The target is the ATP-dependent Clp protease proteolytic subunit from Hyphomicrobiales: MDELPPYVISGDRGGRVIERVNTALDVADSGRLVRIEGLCASACTVYLALTRVNRVCLGPGAVLAFHQTTDIKTGKTNPKANRIVLSLYPASVQNWIKARGGLTAKLLVMDFAEARKHVRVCP

The starting binder is a nanobody, numbered sequentially along its chain: QVQLVESGGGSVQAGGSLRLSCAASGSTDDIVIMGWFRQAPGKEREGVAALNLFIDRTYYANSVKGRFTVSLDNAKNTVYLQMNSLKPEDTALYYCAAIENFTPYALSADNYDYWGQGTQVTVSA

Folding the sequences together gives this model.
């Protein structure tokens, strides 16, 4: 099979949300599978948008960590960005987050045992 | 509670150009993606071009790449579709549409919540 190699996330503590969303879309457009095999925190979690196109899966080491976005210059949260980021996730993940107070400064951690209920496990 | 009104349609000879406009009004602050769709008689509605306003990303159907350009005038809440090098195959009713949520499928009509009533484009051989 001549498919491109998977895009592996083994430790990603986040970064700039807009850049990461664009990276995720570029990876999906290339036809590569995103494999989350370790920590995927903050902006990294936008890769869960790829569930809708069946381009993301979890390895046994996967840990998903969610919190609100913040403006780098001011340190303040952006409600519109938080709403958009939350909307990127599968519905079941959105509900799990909402049940725990939504996207806030508090880090919400989903270990592999929980995460596999929402996102398929890698083949 | 978002209203979309298209304008700028008309008749043109092959090789010509048209610019479509889509004015958005109402509760527009939450719009994430705006798109252009078209439907020719006897055919299914198809995505033509779209703009994701949150990440500033454009999408084009392969049949229009290099010929059509989607753009936004934020001050006027207006999205444009510049259509150049028009072909008879571009003849269709063109619709503007909008979504308040993100989707990687920006050219899929099923994801869109708000629709305009359409503007006719007719391209003569």
């Amino acid at each position: 099979m001549d498919e491109l190699p998977p895009y592996v996330i083994s430790g990603d503590r986040g970064g700039r949300v807009i850049e990461r969303v664009n990276t995720a879309l570029d990876v999906a457009d290339s036809g590569r599978l995103v494999r989350i095999e370790g920590l995927c925190a903050s902006a990294c979690t936008v890769y869960l948008a790829l569930t809708r196109v069946n381009r993301v899966c979890l390895g046994p080491g996967a840990v998903l960590a969610f919190h609100q976005t913040t403006d780098i210059k001011t340190g303040k949260t952006n409600p519109k960005a938080n709403r958009i980021v939350l909307s990127l996730y599968p519905a079941s993940v959105q509900n799990w987050i909402k049940a725990r107070g939504g996207l806030t400064a508090k880090l919400l951690v989903m270990d592999f045992a929980e995460a596999r209920k929402h996102v398929r496990v890698c083949p | 509670q978002v209203q979309l009104v298209e304008s700028g349609g008309g008749s043109v000879q092959a090789g010509g150009s048209l610019r479509l406009s889509c004015a958005a009004s109402g509760s527009t602050d939450d719009i994430v993606i705006m798109g252009w769709f078209r439907q020719a008689p006897g055919k299914e509605r198809e995505g033509v071009a779209a703009l994701n306003l949150f990440i500033d990303r454009t999408y084009y159907a392969n049949s229009v790449k290099g010929r059509f350009t989607v753009s936004l005038d934020n001050a006027k809440n207006t999205v444009y579709l510049q259509m150049n090098s028009l072909k008879p195959e571009d003849t269709a009713l063109y619709y503007c549409a909008a979504i308040e949520n993100f989707t990687p499928y920006a050219l899929s009509a099923d994801n869109y919540d708000y629709w305009g009533q359409g503007t006719q484009v007719t391209v003569s051989a």

All structures and outcomes here are computed predictions, with no measured affinity behind them.

Problem: Should D29S+Y59M be considered a predicted gain-of-binding mutant?

Solution: No, it is predicted to be about neutral. The binder's D29, in CDR1, makes a backbone hydrogen bond to target K80, and serine keeps it. Y59, in CDR2, only grazes target L25, and methionine finds no lasting contact. Binder R57 loses its hydrogen bond to the backbone of target N22, at little apparent cost. The starting design remains the parent sequence, the best so far, on which the next mutant is built.

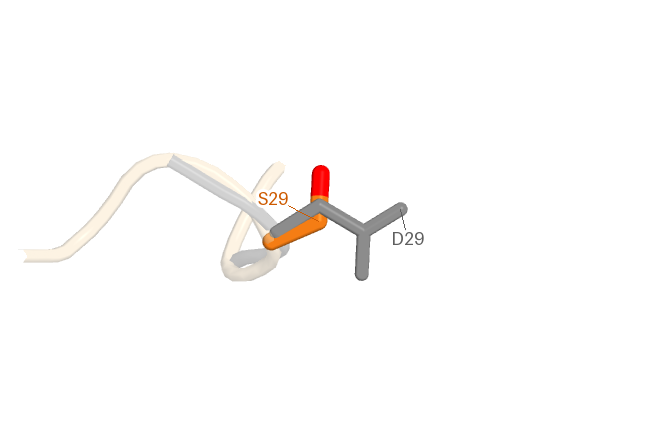
The D29S site, with the old side chain gray and the new one orange; target residues, blue in these close-ups, are too distant to appear here. These views use one predicted model apiece and draw its polar contacts as dashes; some don't hold up in repeat predictions, and the text doesn't count them.

Problem: If N101K were the only difference from the parent sequence, would predicted binding remain the same?

Solution: Yes, roughly. N101, in CDR3, brushes target R83 and S87, while lysine settles against neither. Binder D30 also loses its packing and backbone hydrogen bond with R83. These contacts seem to contribute little here, and the replacement is not kept.

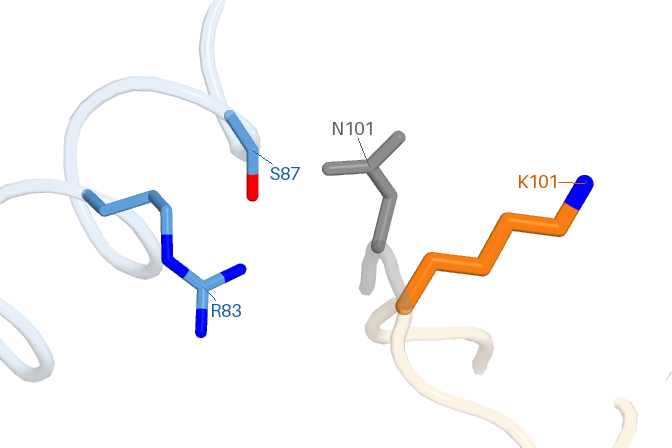
N101K beside target R83 and S87.

Problem: Hypothetically, would R57H make this binder worse or better at binding the target?

Solution: Far worse, by prediction. In CDR2, R57 hydrogen-bonds to target N22, lies against L25 and forms salt bridges with the target's D26 and D29. With histidine, the binder cannot be placed reliably. Histidine is shorter and mostly uncharged at neutral pH, so it probably cannot serve this acidic patch as arginine does. R57 stays.

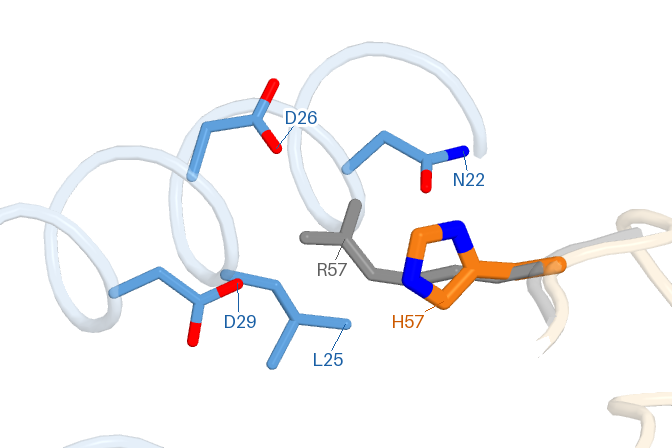
R57H laid onto the parent's pose, with target N22, L25, D26 and D29.

Problem: Does N101S weaken or strengthen the modelled association with the target?

Solution: It does neither appreciably. Asparagine's light touch on target R83 and S87 shrinks to a light touch on S87 alone, and binder R57 loses its bond to the target's N22 backbone. A smaller polar side chain seems to suit this marginal position about equally well, and the parent sequence is unchanged.

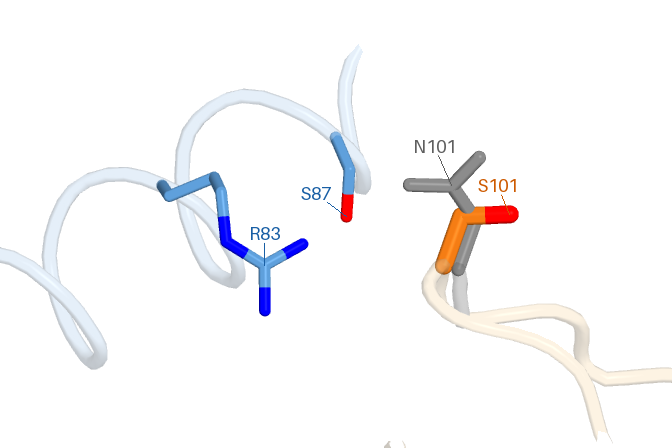
N101S near target R83 and S87.

Problem: Would one anticipate N101Q to bind less well than the parent sequence?

Solution: No, comparable binding is predicted. Glutamine carries asparagine's amide one carbon farther out, yet holds no persistent contact with target R83 or S87. Binder R57 again lets go of the N22 backbone. With lysine, serine and glutamine all neutral, position 101 appears to bear little load. N101 stays.

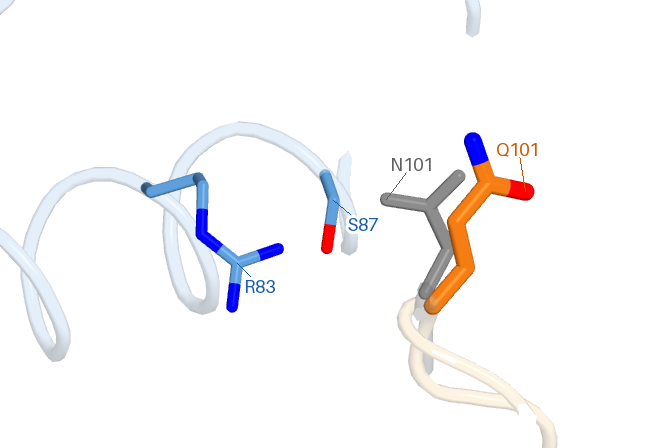
N101Q alongside target R83 and S87.

Problem: Should F102P count as a gain-of-binding mutant in the prediction?

Solution: No, it is predicted to lose binding heavily. The ring of F102, in CDR3, rests against target V21, L25 and L88, and its backbone hydrogen-bonds to R52. The proline mutant has no dependable bound structure. Proline offers much less hydrophobic surface, restricts the backbone and lacks an amide hydrogen, any of which could matter. F102 is retained.

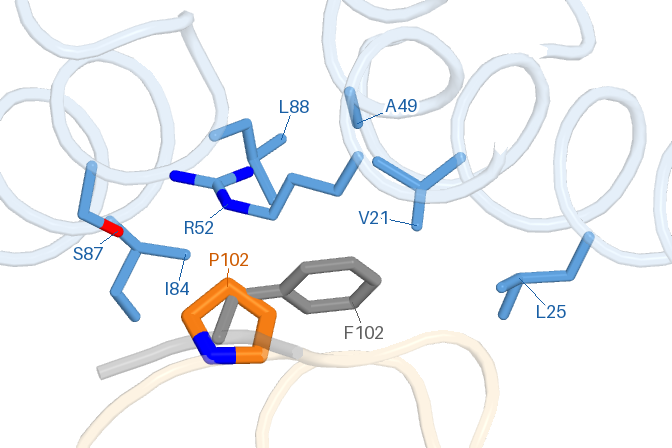
F102P among target V21, L25, A49, R52, I84, S87 and L88.

Problem: If E100G were the only change to the parent sequence, would computed binding stay the same?

Solution: No, it would fall sharply. E100, in CDR3, meets the target through a backbone hydrogen bond to R83. Glycine could make that bond in principle, so the contacts do not explain why the mutant's placement becomes uncertain. Its extra flexibility may unsettle the loop. The replacement is dropped.

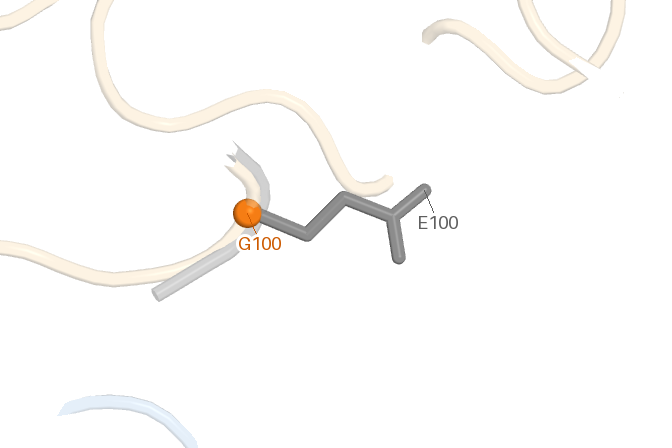
E100G laid onto the parent's pose, with no target residue near enough to draw.

Problem: Would D29Y+F54I make the binder worse or better in the model?

Solution: Much worse. Binder D29 has its backbone bond to target K80, while F54, in CDR2, nestles against target V17, A81 and I84. No convincing complex emerges for the mutant. Isoleucine may cover this hydrophobic patch less well than an aromatic ring, or tyrosine may be too bulky at 29; the pair cannot separate these explanations. Neither replacement is kept.

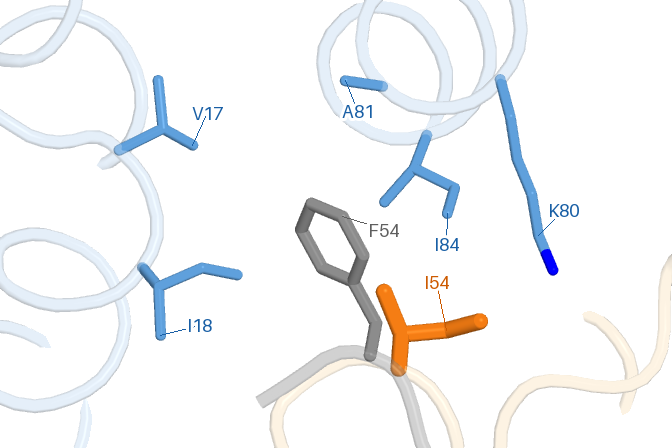
F54I with target V17, I18, K80, A81 and I84.

Problem: Does Y105L weaken or strengthen the predicted association?

Solution: It strengthens it greatly. At this CDR3 position, tyrosine and leucine both lean on target V53. The gains appear at binder F102, which adds packing with target A49 and a backbone hydrogen bond to S87, while R57 gives up its bond to the N22 backbone. The smaller, nonpolar leucine may let the loop seat more closely. This mutant becomes the parent sequence.

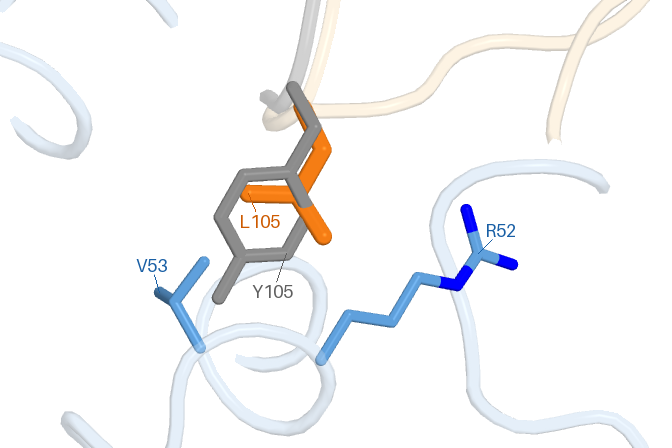
Y105L next to target R52 and V53.

Problem: Would one expect E100V to bind less well than the new parent sequence?

Solution: No, better binding is expected. Valine keeps the backbone hydrogen bond to target R83, and binder D30 loses its packing and salt bridge with that arginine, so the contacts do not account for the gain. Given the glycine result, one inference is that position 100 benefits from a side chain that restrains the backbone, as branched valine does, and needs no charge. E100V is carried forward.

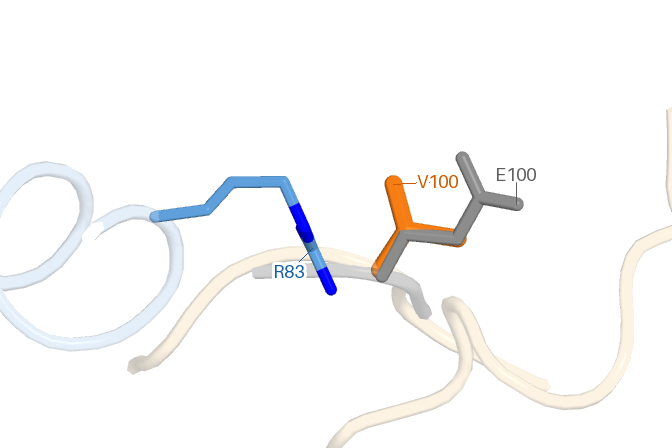
E100V near target R83.

Problem: Should Y59S be considered a predicted gain-of-binding mutant?

Solution: No, predicted binding hardly moves. The binder's tyrosine only skims target L25, and serine makes no sustained contact. As with methionine earlier, removing the ring seems to cost little, which suggests that this CDR2 position is peripheral. The parent sequence keeps Y59.

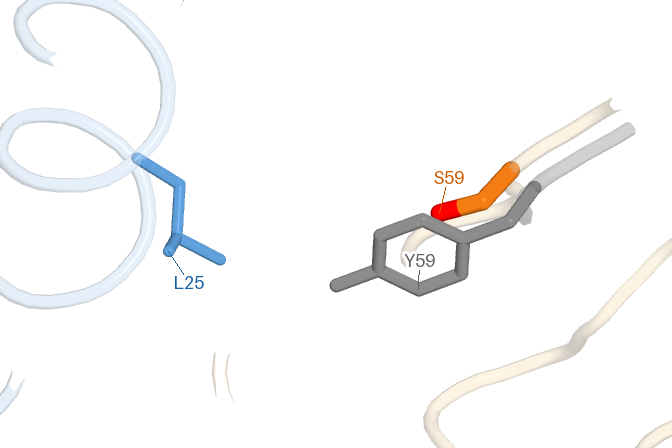
Y59S near target L25.

Problem: If F54W+N101K were the only difference from the parent sequence, would modelled binding remain the same?

Solution: No, it would increase. Binder F54 contacts target V17, A81 and I84. Tryptophan leaves A81, keeps V17 and I84, and extends to I18, V21, V85 and L88, spreading its larger ring over nonpolar faces of the target's helices. At 101, lysine lies against target S87, as asparagine does in this parent sequence. N101K alone is neutral in the starting design, so tryptophan is the likelier contributor, though it is not tested alone. Both replacements are carried forward.

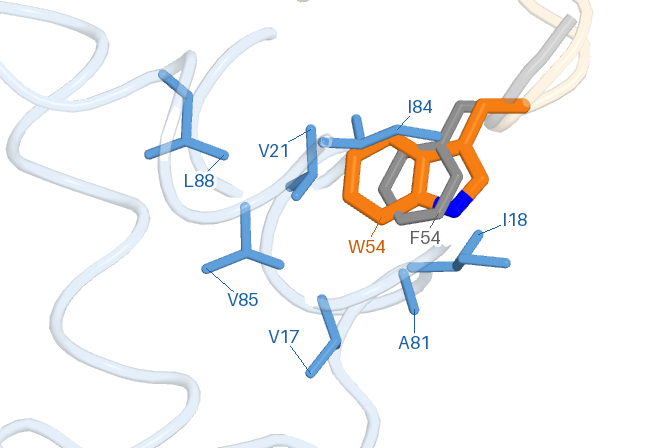
F54W among target V17, I18, V21, A81, I84, V85 and L88.

Problem: Hypothetically, would R57K+T103S make the binder worse or better?

Solution: Far worse, according to the prediction, which gives no trustworthy bound arrangement. Binder R57 links target N22, L25, D26 and D29, whereas T103, in CDR3, just brushes target R52. Lysine keeps the positive charge but lacks arginine's broad guanidinium group, which can bond to several partners at once. That explanation fits the histidine result too, although T103S may share the blame. The parent sequence stands.

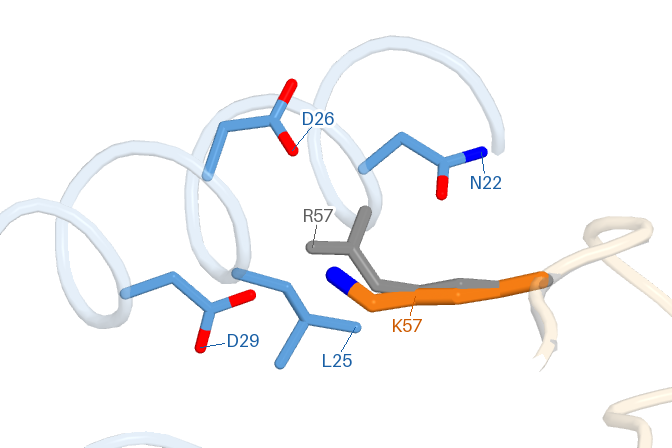
R57K laid onto the parent's pose, with target N22, L25, D26 and D29.

Problem: Does F102V weaken or strengthen the computed association?

Solution: It weakens it severely. Binder F102 now contacts target V21, L25, A49 and L88, with backbone hydrogen bonds to R52 and S87. Valine retains only L88. The losses spread: binder W54 leaves target V85, I55 loses its backbone bond to N22, and P104 leaves R52. As with proline, a small side chain probably leaves this hydrophobic site underfilled. F102 stays.

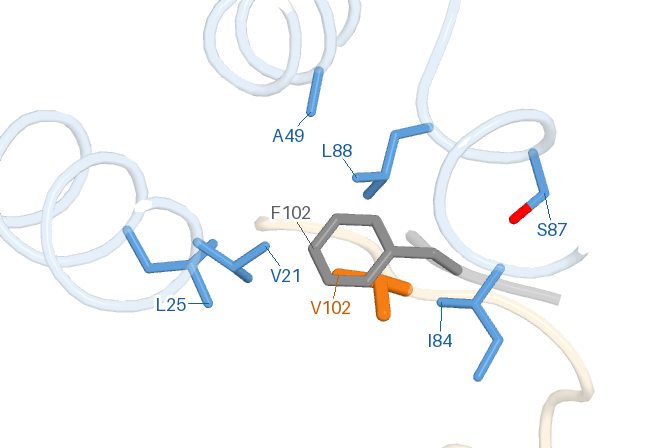
F102V amid target V21, L25, A49, I84, S87 and L88.

Problem: Would one anticipate D30E+I55F to bind less well than the parent sequence?

Solution: Yes, much weaker binding is predicted. D30, in CDR1, has a backbone hydrogen bond to target R83. I55, in CDR2, fits against target I18, V21 and N22, with a backbone bond to N22. The mutant settles into no credible complex. Phenylalanine may crowd the space that isoleucine occupies, but an effect of the longer glutamate cannot be excluded. Neither replacement is adopted.

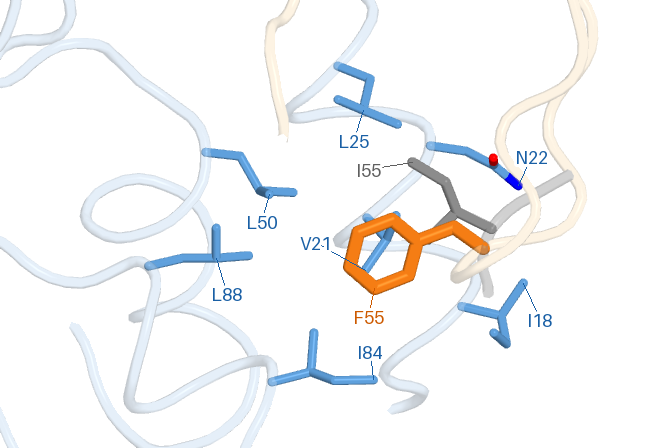
I55F with target I18, V21, N22, L25, L50, I84 and L88.

The best design overall is F54W+E100V+N101K+Y105L, which has a confidently modelled interface and is predicted to bind far better than the start: QVQLVESGGGSVQAGGSLRLSCAASGSTDDIVIMGWFRQAPGKEREGVAALNLWIDRTYYANSVKGRFTVSLDNAKNTVYLQMNSLKPEDTALYYCAAIVKFTPLALSADNYDYWGQGTQVTVSA

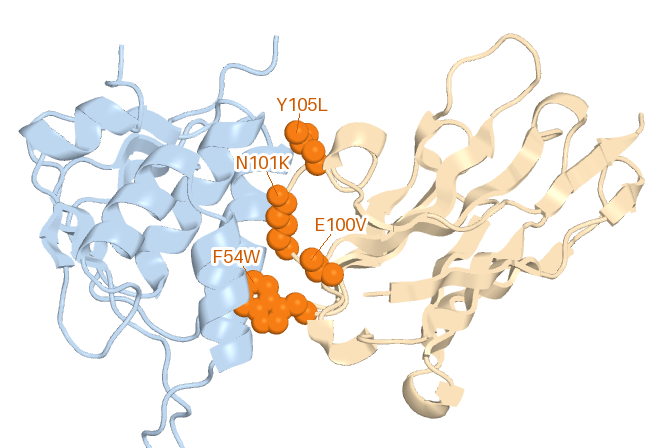
The final complex, with the target pale blue, the binder pale orange and the side chains that differ from the start as orange spheres.

The predictions favor a binder that covers the target's hydrophobic helix faces with large aromatic side chains: F102 against V21, L25, A49 and L88, and W54, gained together with K101, against V17, I18, V21, I84, V85 and L88. Beside them, they favor keeping I55 at target I18, V21 and N22, and R57 at N22 and the acidic D26 and D29. In CDR3, leucine is preferred to tyrosine at 105, against target V53, and valine to glutamate at 100, where the backbone bonds to target R83. Binder positions 59 and 101 tolerate every replacement tried.

The predictions argue against proline or valine at 102, glycine at 100 and histidine at 57. The pairs R57K+T103S, D29Y+F54I and D30E+I55F are also strongly disfavored, though the responsible member of each remains uncertain.